The target is the glycosyl hydrolase ecdE from Scleractinia, the stony corals, or possibly one domain of it: MGRGRGDVGTLMFIAEVEETCKFDFEAGIYDWEKTGSAFNNQPTYGDNPTARNRGQHANQQGRWWIGGAEDRPSISVTAGKMQGDAPKGTLTSPYFRIIGGHISFLIGGGCDIKTVRAELIIGNKVVRHATGECNETMKRKAWNVHGYVGRRARVKLVDFSSAGWGHINFDDLKGDISCS

The starting design is a 68-residue minibinder: QDQDEDDAEAAFQRLVQLQDQYYQARANGASQQELQQLQKAVDEQLERLRAMQGANGNFFSDDDDRRQ

Predicted structure:
């Protein structure tokens, strides 16, 4: 079955493995929904914590990531420019379908899950969550989602804190998910 | 005990609901007074959760299978 062909009119075979998608922010966040102001200057470019001599490198995949305390929305902005912890808000992914047992992502930043977190949302309920470790360096974490195969889901980043470490770092959401 | 874990889960889900209400109200142009009332409700729920779980707890640890 050829991709990119015009009107083939052919049903996709159900038995074919669906293509997975990923959200690595290398093309921006245009299809993500925002509230508040924490995510207005995202994604951010480059390892800004290292540019500030922080000693806690970002560990982003590629060049662009969500760095909730960062303010480098273009390459021409001075490396390491910050917006700080004061802004609050949410950033919510498009819908995707869970097609296998695992979803993974890079996460860092604050460590109080009650105020800064990533959520997996199915049927308007938070069914999984994660937060950082009060460190700018993102680490890969994963959710076991075998029980949700076939369900539609979204990931939502929540920043409900203006206190210290009131930000979330996030990148490279991928795994057994389909955007089709 | 199992009841205490169920109470903590219910309290966390209520926190999520209150935080969602806050952001929905803000997006809909709610007054600062309305937002302050919702902020107070969130703060009270945060205090309840902290009392139930102790400081700095991660109520719902991730399923990180990446250990080597």
């Amino acid at each position: 079955m050829g991709r990119g062909r015009g009107d083939v009119g052919t049903l996709m075979f159900i038995a074919e493995v669906e293509e997975t998608c990923k959200f690595d922010f290398e093309a921006g966040i245009y299809d993500w929904e925002k509230t508040g102001s924490a995510f207005n200057n995202q994604p951010t470019y480059g390892d800004n914590p290292t540019a500030r001599n922080r000693g806690q490198h970002a560990n982003q995949q590629g060049r662009w990531w969500i760095g909730g305390a960062e303010d480098r929305p273009s390459i021409s902005v001075t490396a390491g420019k910050m917006q700080g912890d004061a802004p609050k808000g949410t950033l919510t992914s498009p819908y995707f379908r869970i097609i296998g047992g695992h979803i993974s992502f890079l996460i860092g930043g604050g460590c109080d899950i009650k105020t800064v977190r990533a959520e997996l949302i199915i049927g308007n309920k938070v069914v999984r969550h994660a937060t950082g470790e009060c460190n700018e360096t993102m680490k890969r974490k994963a959710w076991n989602v075998h029980g949700y195969v076939g369900r539609r889901a979204r990931v939502k980043l929540v920043d409900f804190s203006s206190a210290g470490w009131g930000h979330i770092n996030f990148d490279d959401l991928k795994g057994d998910i389909s955007c089709s | 005990q199992d009841q205490d874990e169920d109470d903590a889960e219910a309290a966390f889900q209520r926190l999520v609901q209150l935080q969602d209400q806050y952001y929905q109200a803000r997006a809909n142009g709610a007054s600062q007074q309305e937002l302050q009332q919702l902020q107070k409700a969130v703060d009270e729920q945060l205090e309840r959760l902290r009392a139930m779980q102790g400081a700095n707890g991660n109520f719902f640890s991730d399923d990180d299978d990446r250990r080597q």

The site on the target is mostly strand, edged by loops. One side offers the aromatic ring of Phe160 beside Lys88, Gly89 and Thr90. Lys114, Arg117 and Val126 come next, followed by the strands carrying His129 and Lys141. The binder covers this surface with two helices and a flexible-looking, acidic tail.

All structures and binding outcomes here are computer predictions, with nothing measured. Each design modifies the current lead, which at first is the starting sequence.

## Design 1: V16Q, Y23S and F59E

Do V16Q, Y23S and F59E leave predicted binding better or worse than the starting design's?

Result: Far worse. The model cannot place this binder reliably. In the lead, helix 1 sets Val16 against the target's Val126, while Tyr23 lies across the target's Thr35, Lys88, Gly89, Thr90 and Phe160. Serine is too small to cover that patch, and glutamine is a polar partner for a valine. Phe59, in the tail, has no consistent contact. Either helix substitution could plausibly explain the loss.

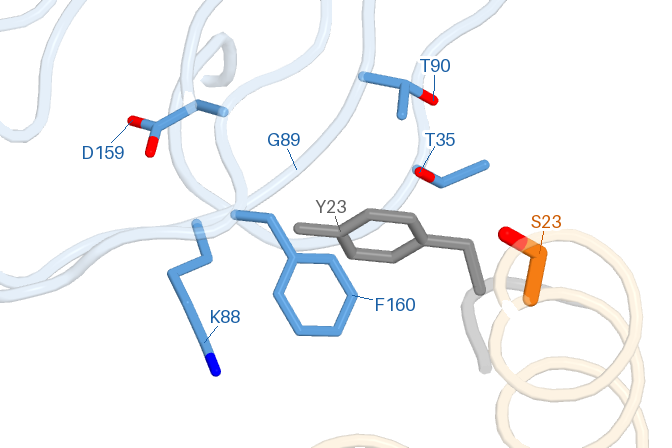
Y23S overlaid on the lead's pose near target Thr35, Gly89, Thr90 and Phe160, with the old side chain gray, the new one orange and target residues blue. Here and below, any dashes link polar atoms that lie close in one sampled model; the description keeps to bonds found in a majority of the models.

## Design 2: D64I

Does predicted binding rise after D64I?

Result: No, it stays flat. The tail's Asp64 rests against the target's Lys141, whereas isoleucine meets Trp143 and Asn144 instead. The new nonpolar contact may simply offset the old one, and the lead stands.

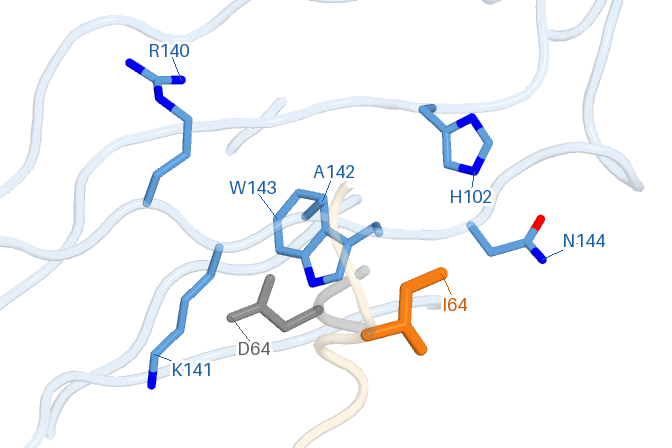
D64I near target Lys141, Trp143 and Asn144.

## Design 3: L15F, N58K and D62M

Would a variant with L15F, N58K and D62M be expected to bind better or worse than the current lead?

Result: Much worse, with no dependable pose. The lead's Leu15, on helix 1, leans on the target's Lys114, and a phenyl ring may not fit there. In the tail, methionine cannot reproduce Asp62's salt bridge to the target's Lys141. Asn58 has no steady partner, but lysine brings positive charge toward an already basic site. These possible costs cannot be separated.

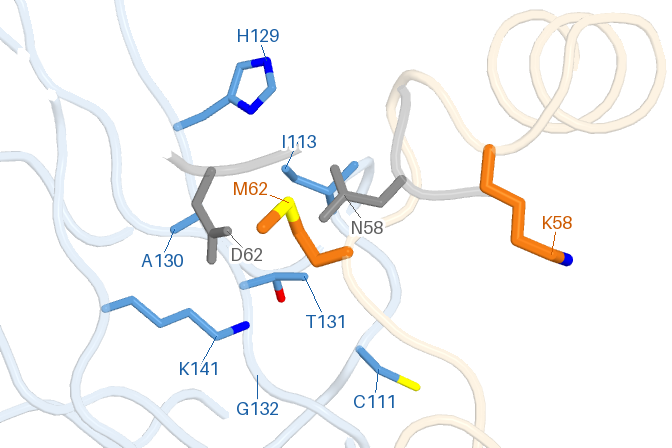
D62M and N58K overlaid on the lead's pose, with target His129, Ala130 and Lys141.

## Design 4: V16I

Would skipping V16I mean missing a better predicted binder?

Result: Yes, it is predicted to bind better. Valine and isoleucine both sit against the target's Val126, so the partner is unchanged. Isoleucine's extra carbon probably fills this hydrophobic contact more completely. V16I is carried forward in the new lead.

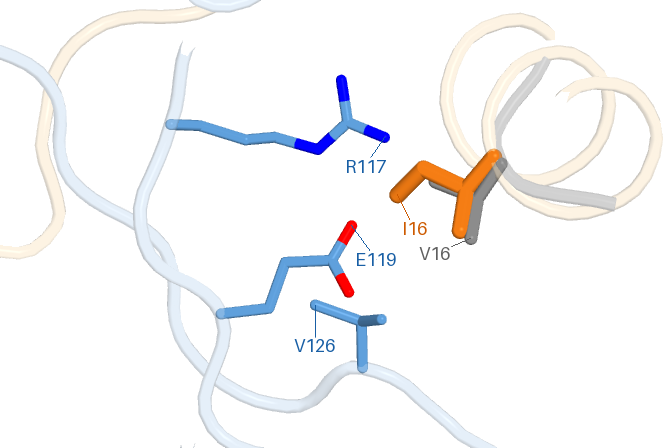
V16I beside target Arg117, Glu119 and Val126.

## Design 5: V42W and R50Y

Do V42W and R50Y make modelled binding better or worse?

Result: Far worse, and no convincing complex forms. Both positions are on helix 2, where Val42 touches the target's Phe160 and Arg50 only grazes its Asp112 and Lys114. Tryptophan may overcrowd the space around Phe160, although tyrosine at 50 could share the blame.

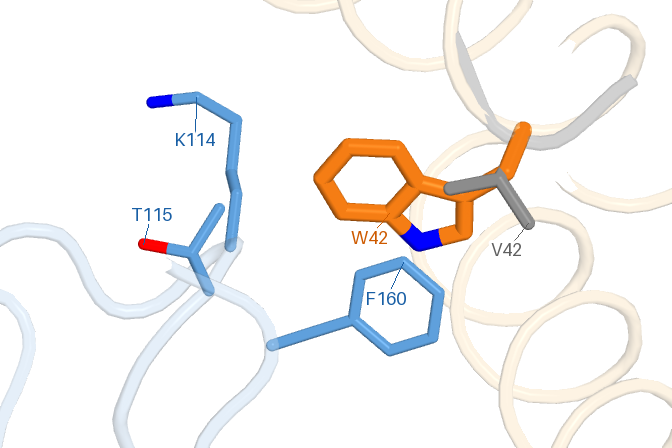
V42W overlaid on the lead's pose near target Lys114, Thr115 and Phe160.

## Design 6: G54V and D63N

Does computed binding rise after G54V and D63N?

Result: No, it holds about level. Position 54, on helix 2, makes no lasting contact with either side chain. In the tail, Asn63 keeps aspartate's packing against the target's Arg128 and His129, along with the hydrogen bonds to His129. The tail loses contacts with the target's Lys141, Ala142 and Trp143, which suggests these are dispensable. Neither substitution is kept.

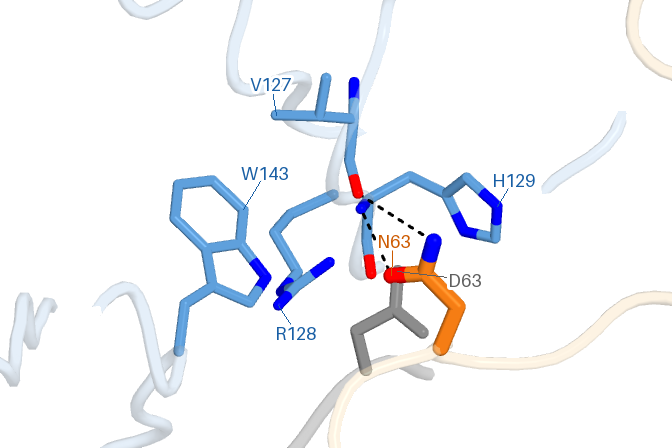
D63N beside target Arg128, His129 and Trp143.

## Design 7: Y23L and D64Q

Is a variant with Y23L and D64Q predicted to bind better or worse than the lead?

Result: Worse. Tyr23 covers a broad patch of the target and hydrogen-bonds to the backbone of its Gly89 and Asp159, but leucine reaches only Phe160. Gln64 gives up the target's Lys141 and just brushes Ala142. Since position 64 tolerated isoleucine, the lost tyrosine is the likelier cause.

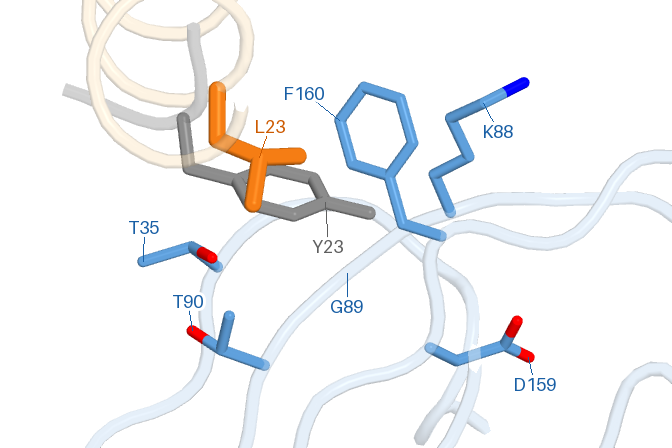
Y23L facing target Gly89, Thr90, Asp159 and Phe160.

## Design 8: D43M

If D43M were left out, would we overlook a stronger predicted binder?

Result: No, predicted binding falls sharply, and the pose becomes unreliable. Asp43, on helix 2, has no stable contact with the target, so the contacts do not explain this. An effect on the binder's fold or overall charge is possible.

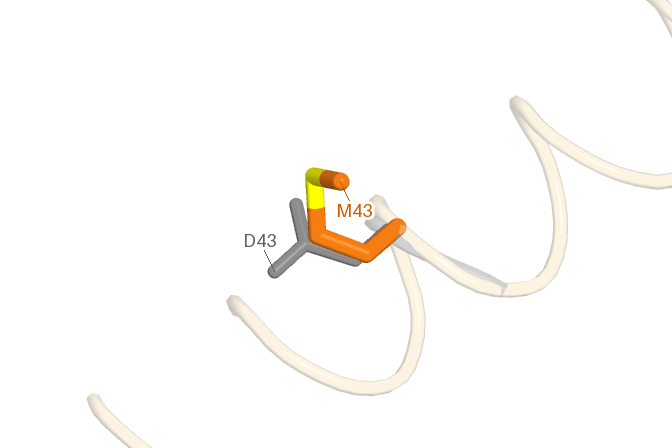
D43M, with no target residue close enough to draw.

## Design 9: I16N and Q19Y

Do I16N and Q19Y leave predicted binding better or worse?

Result: Far worse. In the lead, Ile16 meets the target's Val126, while Gln19 hydrogen-bonds to its Arg117 and Lys114 backbone and touches Phe160. The variant docks differently, with Asn16 at the target's Ala142 and Tyr19 at Arg140. Replacing a hydrophobic contact and a polar anchor together seems to dislodge helix 1.

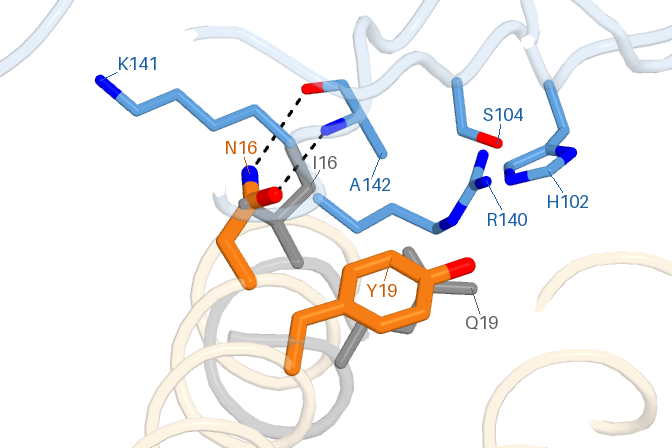
Q19Y and I16N near target Arg140, Lys141 and Ala142, with the old binder overlaid on the new pose.

## Design 10: Y22F, D63N and D65G

Does modelled binding rise after Y22F, D63N and D65G?

Result: Yes, it rises. On helix 1, Phe22 keeps tyrosine's contact with the target's Phe160. Asn63 stays paired with the target's His129 and adds a hydrogen bond to the Val127 backbone. Gly65 gives up a backbone bond to the target's Ala142, while neighboring Asp64 shifts to pack against Trp143 and pair with the Asn144 backbone.

Glycine's flexibility may let the tail settle differently, but no substitution can take sole credit, and D63N brought no gain alongside G54V. All three enter the lead.

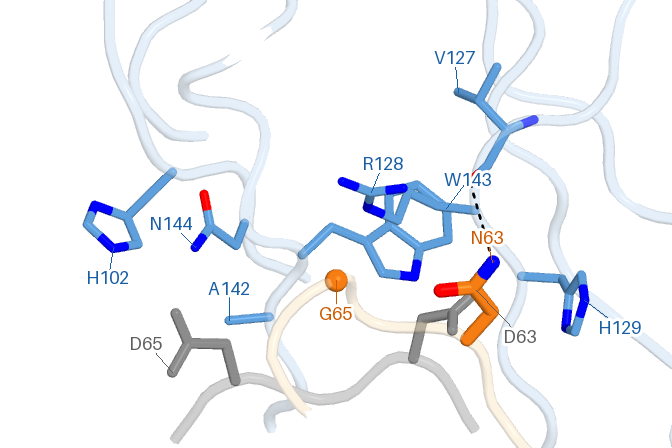
D63N and D65G along target Val127, His129, Trp143 and Asn144.

## Design 11: I16V, L46E and D62E

Would I16V, L46E and D62E be expected to bind better or worse than the current lead?

Result: Much worse. Val16 still meets the target's Val126, but undoes an earlier gain. Glu62 preserves the salt bridge to the target's Lys141. The clearest change is on helix 2, where Leu46 packs against the target's Lys114 and Thr115 and glutamate scarcely reaches them. This spot seems to favor nonpolar contact with the lysine's carbon chain over an opposite charge.

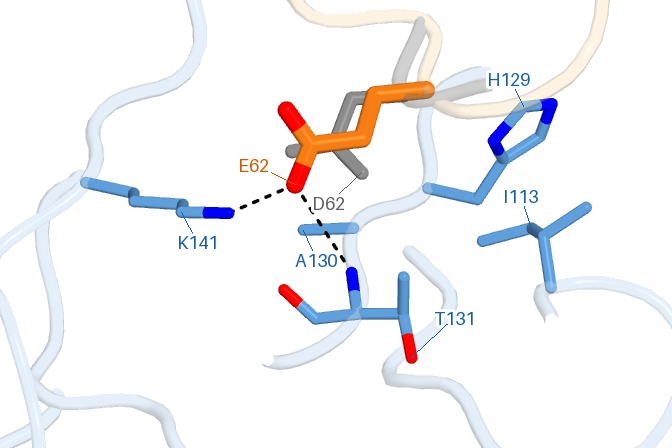
D62E near target Ala130, Thr131 and Lys141.

## Design 12: F12L, Y23H and V42L

Would passing over F12L, Y23H and V42L cost us a better predicted binder?

Result: No, predicted binding drops steeply. Leu12, on helix 1, retains the target's Ile113 and His129 and adds Lys114, while Leu42 still touches Phe160. His23 loses tyrosine's hydrogen bonds and its reach to the target's Thr35 and Lys88, and the binder's Gln39 slips off Phe160. The smaller, polar ring at 23 is a suspect, though either leucine could also pack less well.

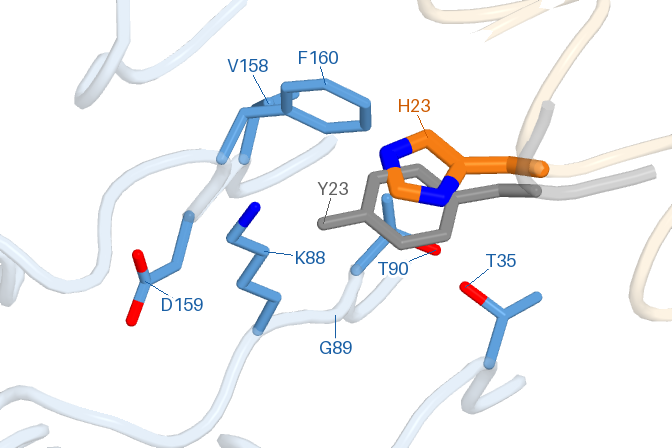
Y23H facing target Thr35, Lys88, Gly89 and Phe160.

## Design 13: F22Y, Y23L and G65D

Do F22Y, Y23L and G65D make computed binding better or worse?

Result: Far worse. Two of these reverse parts of design 10: Tyr22 still touches the target's Phe160, but Asp65 finds no steady partner and Asn63 loses its bond to the target's Val127. Leu23 misses the target's Thr35 and Thr90 and forms neither of tyrosine's hydrogen bonds. As in design 7, leucine appears to cover this patch poorly.

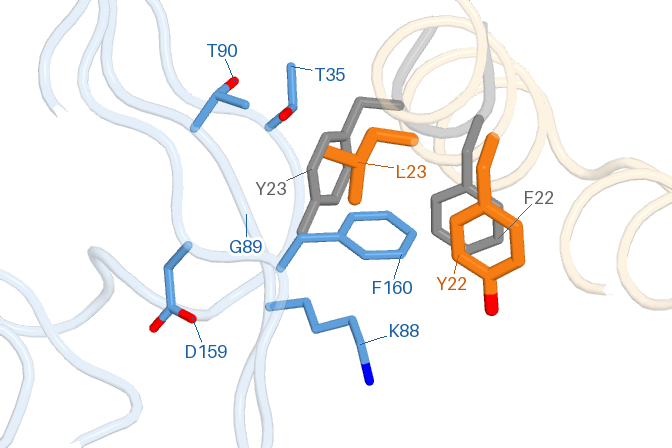
Y23L and F22Y near target Lys88, Gly89 and Phe160.

## Design 14: D2T and Y23F

Does predicted binding rise after D2T and Y23F?

Result: Yes, it improves. Position 2, near the binder's N-terminus, has no regular target contact before or after. Phe23 loses both hydrogen bonds and the target's Thr35, yet still covers Lys88, Gly89, Thr90 and Phe160. This suggests that the large ring matters more than the hydroxyl, whose bonds may not repay the cost of shedding water. The gain cannot be assigned to Y23F alone, and both substitutions go forward.

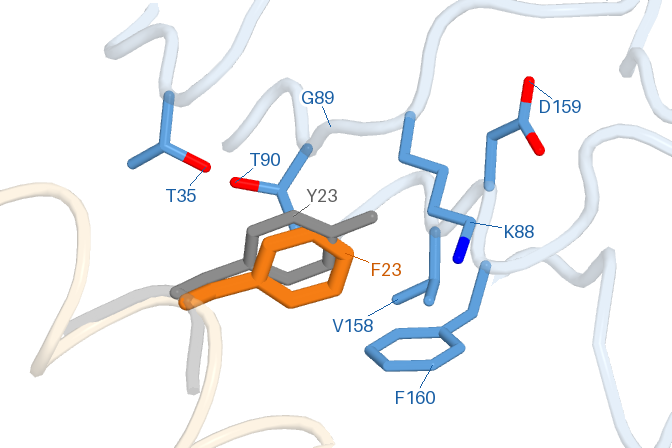
Y23F against target Lys88, Gly89, Thr90 and Phe160.

## Design 15: S61K

Is the S61K variant predicted to bind better or worse than the lead?

Result: About the same. Serine and lysine at this tail position both only skim the target's Ile113 and His129. The binder's Phe60 loses contact with the target's Lys114, at no apparent cost. The lead keeps serine.

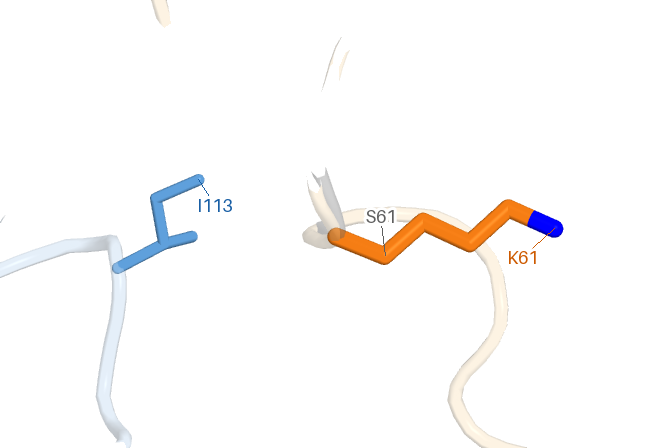
S61K near target Ile113.

## Design 16: Q39H

Would leaving out Q39H mean missing a better predicted binder?

Result: No, modelled binding is about equal. On helix 2, histidine keeps Gln39's contact with the target's Phe160 but loses its hydrogen bond to Lys88. That bond appears to matter little, and the lead is unchanged.

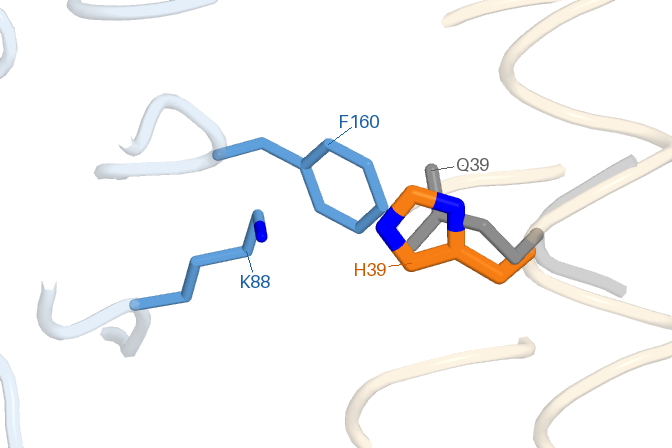
Q39H beside target Lys88 and Phe160.

## What this target wants

The best design overall is design 14, which carries D2T, V16I, Y22F, Y23F, D63N and D65G. It has a confidently modelled interface and is predicted to bind far better than the start.

Its sequence is: QTQDEDDAEAAFQRLIQLQDQFFQARANGASQQELQQLQKAVDEQLERLRAMQGANGNFFSDNDGRRQ

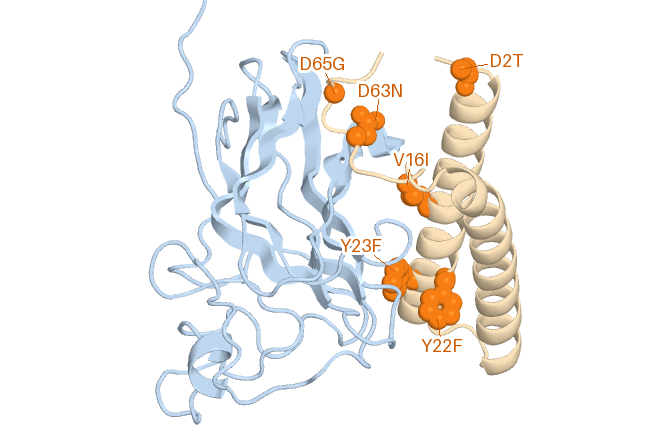
The final complex, with the target pale blue, the binder pale orange and side chains that differ from the start as orange spheres.

The predictions favor close nonpolar packing from both helices. The binder's Phe22, Phe23 and Val42 gather around the target's Phe160, with a large aromatic ring preferred at 23. Isoleucine at 16 suits the target's Val126, the only gain traced to a single substitution. Leu15 and Leu46 lie against the target's Lys114, and Phe12 against its His129.

The favored designs also keep a few polar anchors: Gln19 to the target's Arg117, Asp20 to Lys156 and Asp62 to Lys141, though none was tested alone. The tail pairs with the target's strands through Asn63 and Asp64, with a flexible glycine at 65. Positions 39, 61 and 64 tolerate some change.

The predictions argue against serine, leucine or histidine at 23, polar residues at 16, glutamate at 46 and extra bulk at 15, 19 or 42, although all of these come from combined substitutions. They also favor keeping Asp43, which shows that a residue can matter without steadily touching the target.